Q: The target is an NADPH-dependent FMN reductase-like domain-containing protein.

Target sequence: MKVVAIYGSARKNGNGAALVERAISNFADKNPELKRYYLSDMDIKSCLGCFACRKKEMCVRKDDMNNLLQDMIESDFVIFSSPVYMYDASGDFRLMINRMYPMIGGEPGRYTKRHPGKKCMIIMTQGAPTIMFRGAGRNIKRIIKSFGFDVFGLVRLGFANEKEAAEKNKSVLRKIDRVCSKVMKSL

Starting minibinder: MSLMLRILKEIAKELYENFGLEPLPSEEEDEETYLAYIKKQLEATGAMDFDVVVQMVRDKVREAEQ

The predicted pose of the binder on its target:
């Protein structure tokens, strides 16, 4: 079993990271090959719009995205996480998303998913109540599904500016555990 | 039920689900009751400033009515 965890926040000890670590802990008995990617530490350049990936199934641009994309393709489960900044995922998360085009094949109007049925979950945090900015989570889920992912859950934590909010929130922790349980049953 | 009240109920539910400090008001209660509940929970937890939450709710209602 191979698990890829993606941290879209620069805060490595923040509430988003705590929720990702909770999700990872659900797979401890499986002794997974675990890959952690802290996007703020990575050198990921912009997509060039060159379309080379249509023929090669991979990006011709060489940077820190190459290993991340390959690990996603080879994984059994991907844990995506990002804060909500300015009504959207973090800039680092959006930059990663823009480099995931190699997961899509075919032509405009006839796009195909090169890796259909890849399993993931999405974790999003925000300082405001979750009823604010619901569109950010829905949009990110839609985009991730377009790459071929089967999204087992979108988990949101609102009021997340308080230190240790994730650890105190038993409802959100239970939701993470339920999503991970569904994933394990599917494997 | 007003849009304001619906939004306040959602926020109160989230505070209760996340922190579990006091039971939710009944569904028959009014805006003032839900505002008081939210204020108490935010003061007890420090999760967000109450006046900021109120302004966000007012802005969301105003935008929906345009």
């Amino acid at each position: 079993m191979k698990v890829v965890a993606i941290y879209g926040s620069a805060r490595k000890n923040g509430n988003g990271a705590a929720l990702v670590e909770r999700a990872i802990s659900n797979f401890a008995d499986k002794n997974p090959e675990l890959k952690r990617y802290y996007l703020s530490d990575m050198d990921i350049k912009s997509c060039l719009g060159c379309f080379a990936c249509r023929k090669k199934e991979m990006c011709v641009r060489k940077d820190d995205m190459n290993n991340l994309l390959q690990d996603m393709i080879e994984s059994d489960f991907v844990i995506f996480s990002s804060p909500v900044y300015m009504y959207d995922a973090s800039g680092d998360f959006r930059l990663m998303i823009n480099r995931m085009y190699p997961m899509i094949g075919g032509e405009p109007g006839r796009y195909t998913k090169r890796h259909p049925g890849k399993k993931c979950m999405i974790i999003m945090t925000q300082g405001a109540p979750t009823i604010m900015f619901r569109g950010a989570g829905r949009n990110i889920k839609r985009i991730i599904k377009s790459f071929g992912f089967d999204v087992f859950g979108l988990v949101r934590l609102g009021f997340a500016n308080e230190k240790e909010a994730a650890e105190k929130n038993k409802s959100v922790l239970r939701k993470i555990d339920r999503v991970c349980s569904k994933v394990m049953k599917s494997l | 039920m007003s849009l304001m009240l619906r939004i306040l109920k959602e926020i109160a539910k989230e505070l209760y689900e996340n922190f579990g400090l006091e039971p939710l008001p009944s569904e028959e209660e009014d805006e003032e009751t839900y505002l008081a509940y939210i204020k108490k929970q935010l003061e007890a937890t420090g999760a967000m400033d109450f006046d900021v939450v109120v302004q966000m709710v007012r802005d969301k209602v105003r935008e929906a009515e345009q």

All structures and binding outcomes here are computed predictions, not measurements.

The first trial is p.Ile11Val + p.Glu14Asp + p.Leu15Tyr + p.Val57Ala. Binder Ile11, Glu14 and Leu15 rest against target Phe159, Glu14 also hydrogen-bonds to target Thr130 and Gly158, and Val57 grazes target Met132. Do these mutations weaken binding?

A: Yes, they are predicted to, so the starting design remains the parent sequence. No reliable pose emerges. Shortening Glu14 may put its partners out of reach, but no mutation is tested alone.

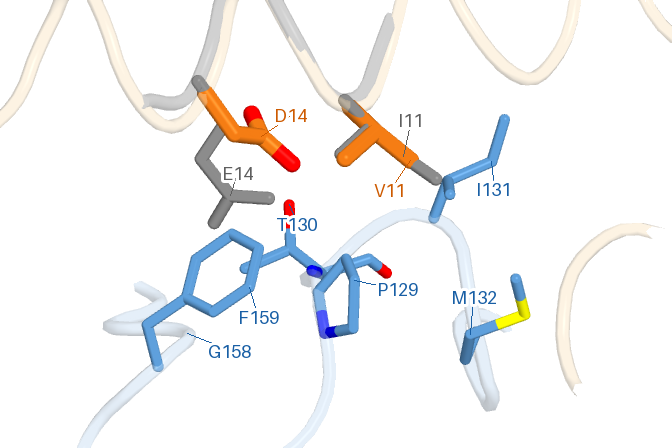
Mutations p.Glu14Asp and p.Ile11Val are overlaid on the parent pose near target Pro129, Thr130 and Phe159, with old side chains gray, new ones orange and target residues blue. Only one of the repeated predictions is pictured each time, with dashes for its possible hydrogen bonds; the description keeps to bonds found in a majority of the models.

Q: Binder Glu10 forms a salt bridge with target Arg134, Glu14 and Asn18 hydrogen-bond to target Thr130 and Asn169 respectively, and Met56 touches target Ala128 and Met132. After p.Glu10Trp + p.Glu14Ser + p.Asn18Thr + p.Met56Trp, does binding go down?

A: Yes, predicted binding goes down, and the binder's placement is uncertain. Lost polar contacts or crowding by the tryptophans could be responsible.

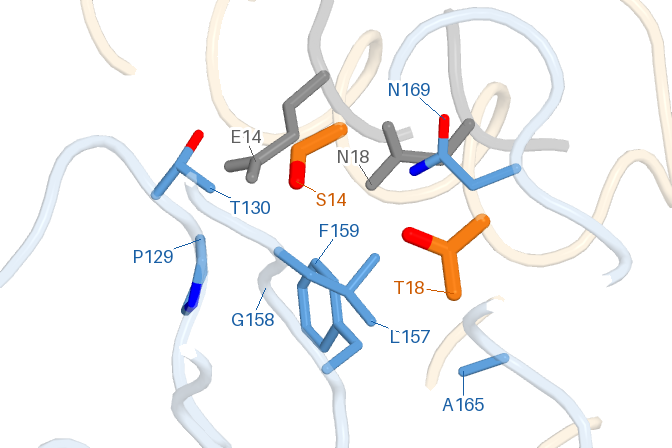
Mutations p.Glu14Ser and p.Asn18Thr are shown near target Thr130, Gly158 and Asn169.

Q: Would p.Asn18Gly, which removes the helix 1 side chain bonded to target Asn169, make a stronger or a weaker candidate?

A: Stronger, the prediction suggests, and it becomes the parent sequence. Gly18 only brushes target Lys168 and Asn169, so contacts do not explain the gain. Glycine's small size and backbone freedom may let the helix settle more comfortably.

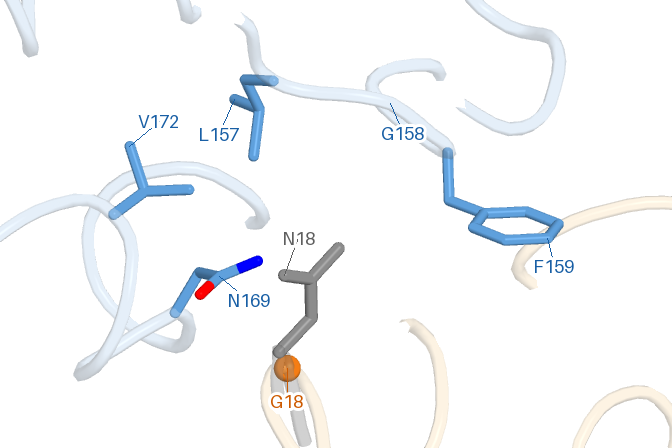
Mutation p.Asn18Gly is shown near target Phe159 and Asn169.

Q: Consider p.Glu17Met, where the binder's glutamate lies against target Ser171. Does it raise, lower or preserve binding?

A: It lowers predicted binding. Met17 still touches Ser171, but binder Lys60 loses a hydrogen bond to the backbone of target Ile131. Why that distant contact changes is unclear.

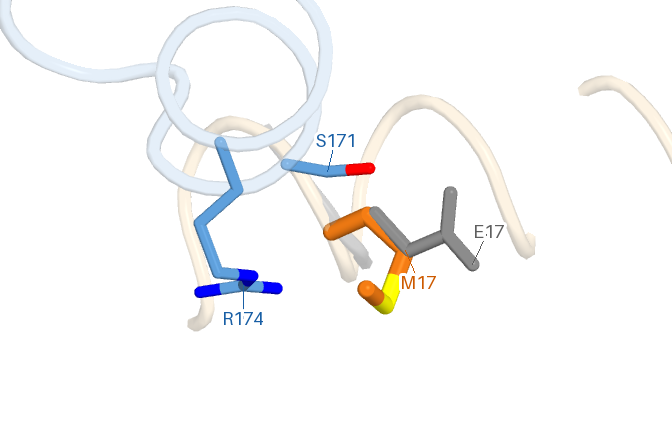
Mutation p.Glu17Met is shown with target Ser171 and Arg174.

Q: Binder Gly18, Phe19 and Gly46 lightly touch target residues including Asn169, Phe159 and Glu162, respectively. Binder Lys60 bonds to target Ile131 and leans on Met132. Does p.Gly18Pro + p.Phe19Met + p.Gly46Ala + p.Lys60Gln weaken binding?

A: Yes, in the model it does. Pro18 meets target Lys168, Met19 and Ala46 make no lasting contact, and Gln60 keeps only Met132. Binder Met56 gains target Phe133, while binder Met48 loses target Gly127. Proline may strain helix 1, though its effect is not isolated.

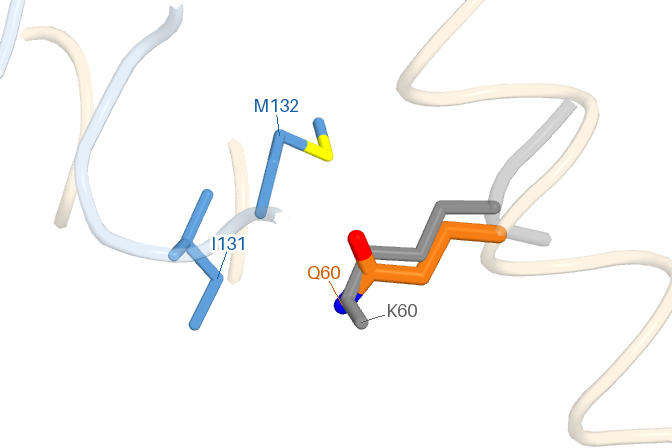
Mutation p.Lys60Gln is shown beside target Ile131 and Met132.

Q: Lys60, on binder helix 3, touches target Ile131 and Met132 and bonds to the Ile131 backbone. After p.Lys60Phe, does binding go down?

A: No, predicted binding goes up instead, and Phe60 joins the parent sequence. It gives up the hydrogen bond and rests on Met132, whose greasy side chain probably suits an aromatic ring. Elsewhere, binder Gly18 gains a backbone-to-backbone hydrogen bond with target Lys170, which may also help, while binder Met48 loses target Ala128.

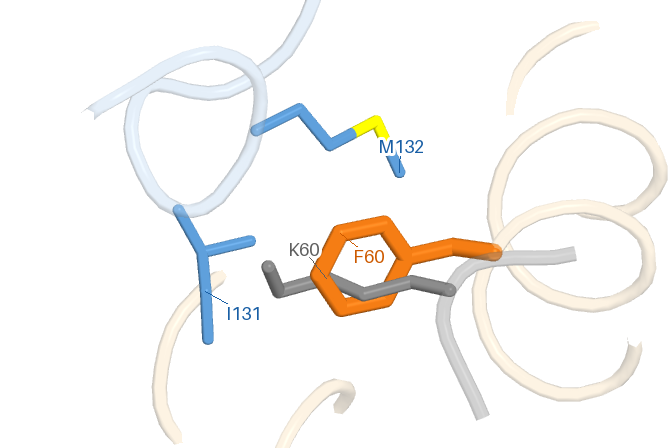
Mutation p.Lys60Phe is shown beside target Ile131 and Met132.

Q: Binder Ile11 sits against target Pro129 and Ile131, and Met48, in a binder loop, against target Gly127 and Phe159. Would p.Ile11Lys + p.Met48Gln be stronger or weaker?

A: Far weaker, by prediction, with no dependable pose. Placing charged or polar groups against this nonpolar patch probably strips away their water without compensation. Either mutation could be responsible.

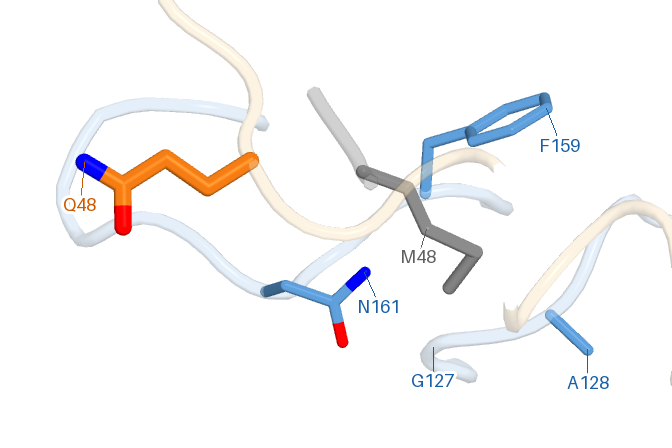
Mutation p.Met48Gln is overlaid on the parent pose near target Gly127, Ala128 and Phe159.

Q: Consider p.Met4Glu + p.Gly18Asn. Binder Met4 has no lasting target contact, while Gly18 bonds to the backbone of target Lys170. Does the pair raise, lower or preserve binding?

A: It lowers predicted binding sharply. Glu4 stays out of contact, and Asn18 bonds to target Asn169 in place of Lys170. Losing the backbone bond is a plausible cause, although Glu4 could affect the binder's own fold.

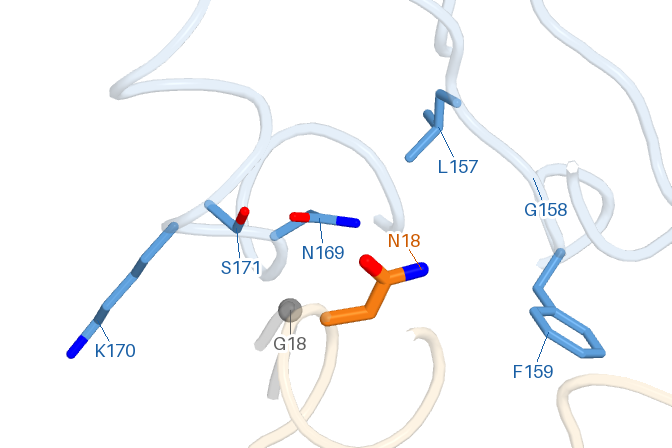
Mutation p.Gly18Asn is shown near target Asn169 and Lys170.

Q: In the parent sequence, binder Glu10 leans on target Ile131. Does p.Glu10Asp weaken binding?

A: No, predicted binding looks about the same, and Glu10 stays. Asp10 touches Ile131 and forms a salt bridge with target Arg134, so either acid seems to fit.

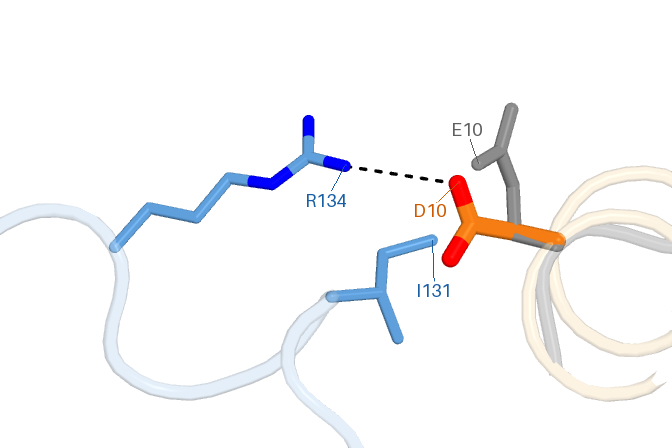
Mutation p.Glu10Asp is shown with target Ile131 and Arg134.

Q: Binder Glu17 shares a backbone hydrogen bond with target Ser171. After p.Glu17His, does binding go down?

A: No, it stays roughly level in the model, and the parent sequence is unchanged. His17 keeps the bond, presumably because the side chain takes no part in it.

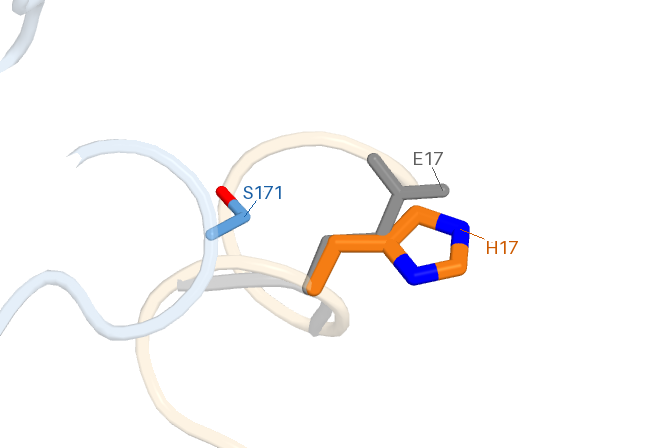
Mutation p.Glu17His is shown beside target Ser171.

Q: Binder Arg6 has no stable target contact, Ile11 touches target Pro129 and Ile131, Gly18 bonds to target Lys170, and Met48 meets target Gly127 and Phe159. Would p.Arg6Glu + p.Ile11Met + p.Gly18Leu + p.Met48Lys be stronger or weaker?

A: Much weaker, the prediction suggests, and the binder cannot be placed reliably. Bulk at position 18 and charge beside Phe159 are both suspects, but their effects cannot be separated.

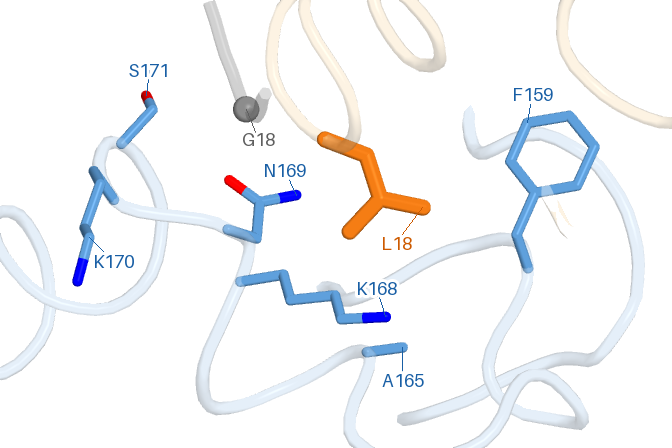
Mutation p.Gly18Leu is shown near target Lys168, Asn169 and Lys170.

Q: Consider p.Glu17Lys, reversing the charge where the binder's backbone bonds to target Ser171. Does it raise, lower or preserve binding?

A: It roughly preserves predicted binding, and Glu17 stays. Lys17 makes the same backbone bond, suggesting that the sign of the charge matters little here.

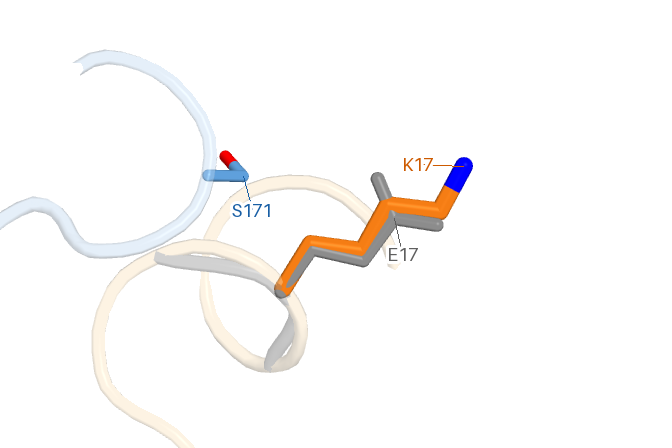
Mutation p.Glu17Lys is shown beside target Ser171.

Q: Binder Glu17 has that bond to target Ser171, and Val53, on binder helix 3, just reaches target Phe159. Does p.Glu17Asp + p.Val53Leu weaken binding?

A: No, it strengthens predicted binding, and both mutations enter the parent sequence. Asp17 only skims target Lys170, Ser171 and Arg174, while Leu53 settles against target Pro129. The longer leucine may fill a nonpolar gap, but neither mutation can be credited alone.

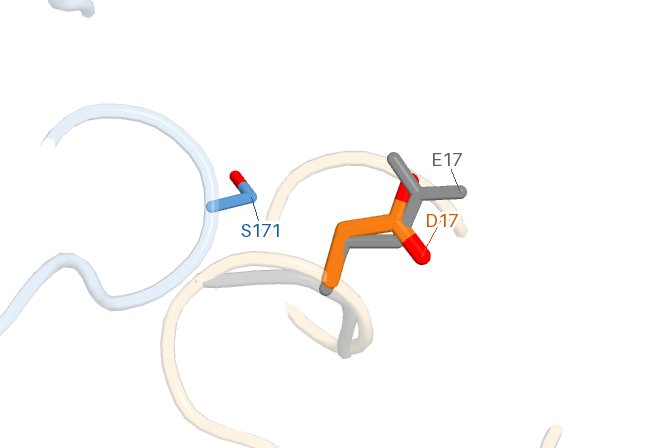
Mutation p.Glu17Asp is shown beside target Ser171.

Q: Binder Glu10 now touches target Ile131 and pairs with Arg134, while binder Gly18 bonds to target Lys170. After p.Glu10Tyr + p.Gly18His, does binding go down?

A: Yes, predicted binding falls steeply. Tyr10 hydrogen-bonds to target Thr130, and His18 bonds to the target's Gly158 backbone amid Leu157, Phe159, Ala165 and Asn169. However, the salt bridge and Lys170 bond vanish, and binder Phe19 and Ala47 lose target Lys168 and Phe159, respectively. The new contacts may come at the price of a poorer overall fit.

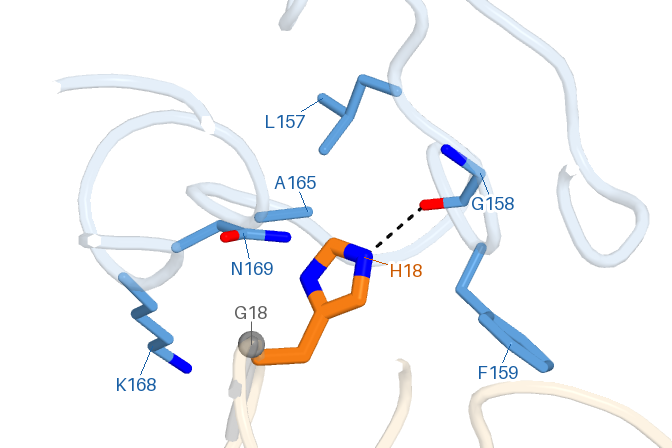
Mutation p.Gly18His is shown near target Gly158, Phe159 and Asn169, with the parent binder overlaid on the new pose.

Q: Binder Asp17 skims the target around Ser171, Gly18 bonds to target Lys170, Ala47 touches target Phe159, and Phe60 rests on target Met132. Would p.Asp17Glu + p.Gly18Asp + p.Ala47Val + p.Phe60Gln be stronger or weaker?

A: Far weaker, as modelled. Glu17 grazes Ser171 and Val47 keeps Phe159, but Asp18 trades Lys170 for target Asn169, and Gln60 makes only glancing contact with target Ile131 and Met132. The lost backbone bond and aromatic packing may both contribute.

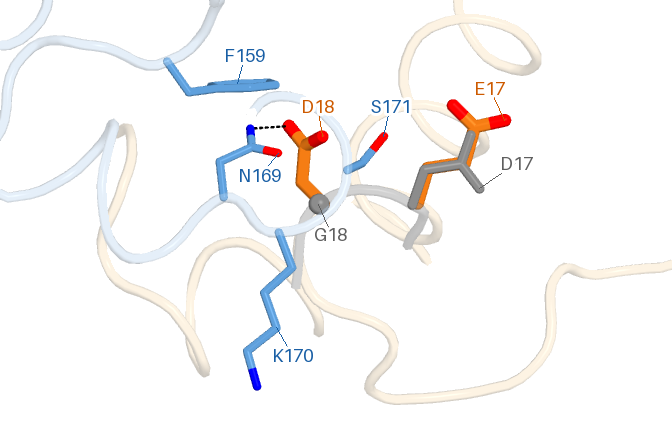
Mutations p.Gly18Asp and p.Asp17Glu are shown near target Asn169, Lys170 and Ser171.

Q: Consider p.Ile7Val + p.Tyr16Arg + p.Pro23Glu + p.Gln41Ala. Of these binder residues, only Ile7 consistently touches the target, at Ile131. Does the set raise, lower or preserve binding?

A: It raises predicted binding, and all four are carried forward. Val7 keeps Ile131, and the others still lack lasting contact. The backbone of binder Ala47 gains a hydrogen bond to target Asn161, while binder Leu53 and Phe60 gain target Phe159 and Ile131, respectively. The binder may sit more snugly, but which mutation helps is unresolved.

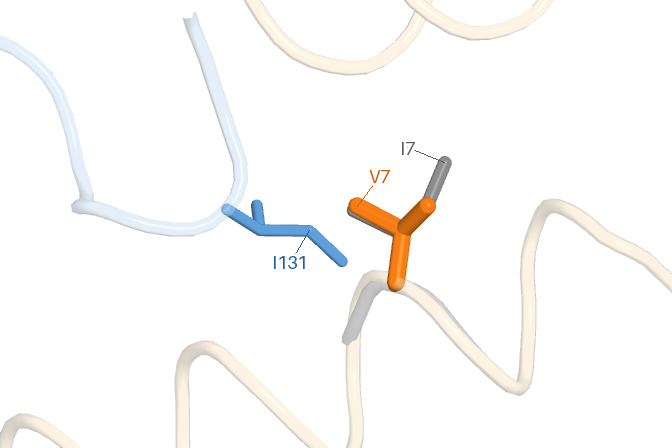
Mutation p.Ile7Val is shown beside target Ile131.

Q: Which design is best overall?

A: That one, with a confidently modelled interface and a far better predicted outcome than the start. It carries p.Ile7Val + p.Tyr16Arg + p.Glu17Asp + p.Asn18Gly + p.Pro23Glu + p.Gln41Ala + p.Val53Leu + p.Lys60Phe.

Final sequence: MSLMLRVLKEIAKELRDGFGLEELPSEEEDEETYLAYIKKALEATGAMDFDVLVQMVRDFVREAEQ

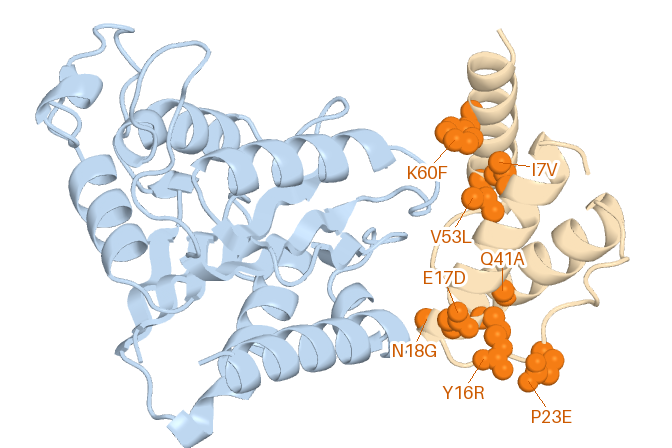
The final complex shows the target in pale blue and the binder in pale orange, with side chains that differ from the start as orange spheres.

Q: What does this target want from a binder?

A: The predictions favor nonpolar cover for target Phe159, supplied by binder Ile11, Leu15, Ala47, Met48 and Leu53, with Ile11 and Leu53 also reaching target Pro129. Binder Val7, Met56 and Phe60 cover the target's Ile131 and Met132 patch, where phenylalanine at position 60 outperforms lysine.

They also favor glycine at binder position 18, whose backbone bonds to target Lys170 while binder Phe19 rests on target Lys168. Binder Glu14 hydrogen-bonds to target Thr130, and either acid at position 10 can pair with target Arg134. Position 17 accepts several polar residues, though methionine fares worse.

The predictions argue against larger residues at binder position 18, shortening Glu14, and polar replacements at 11, 48 or 60, although most of that evidence comes from combined mutations.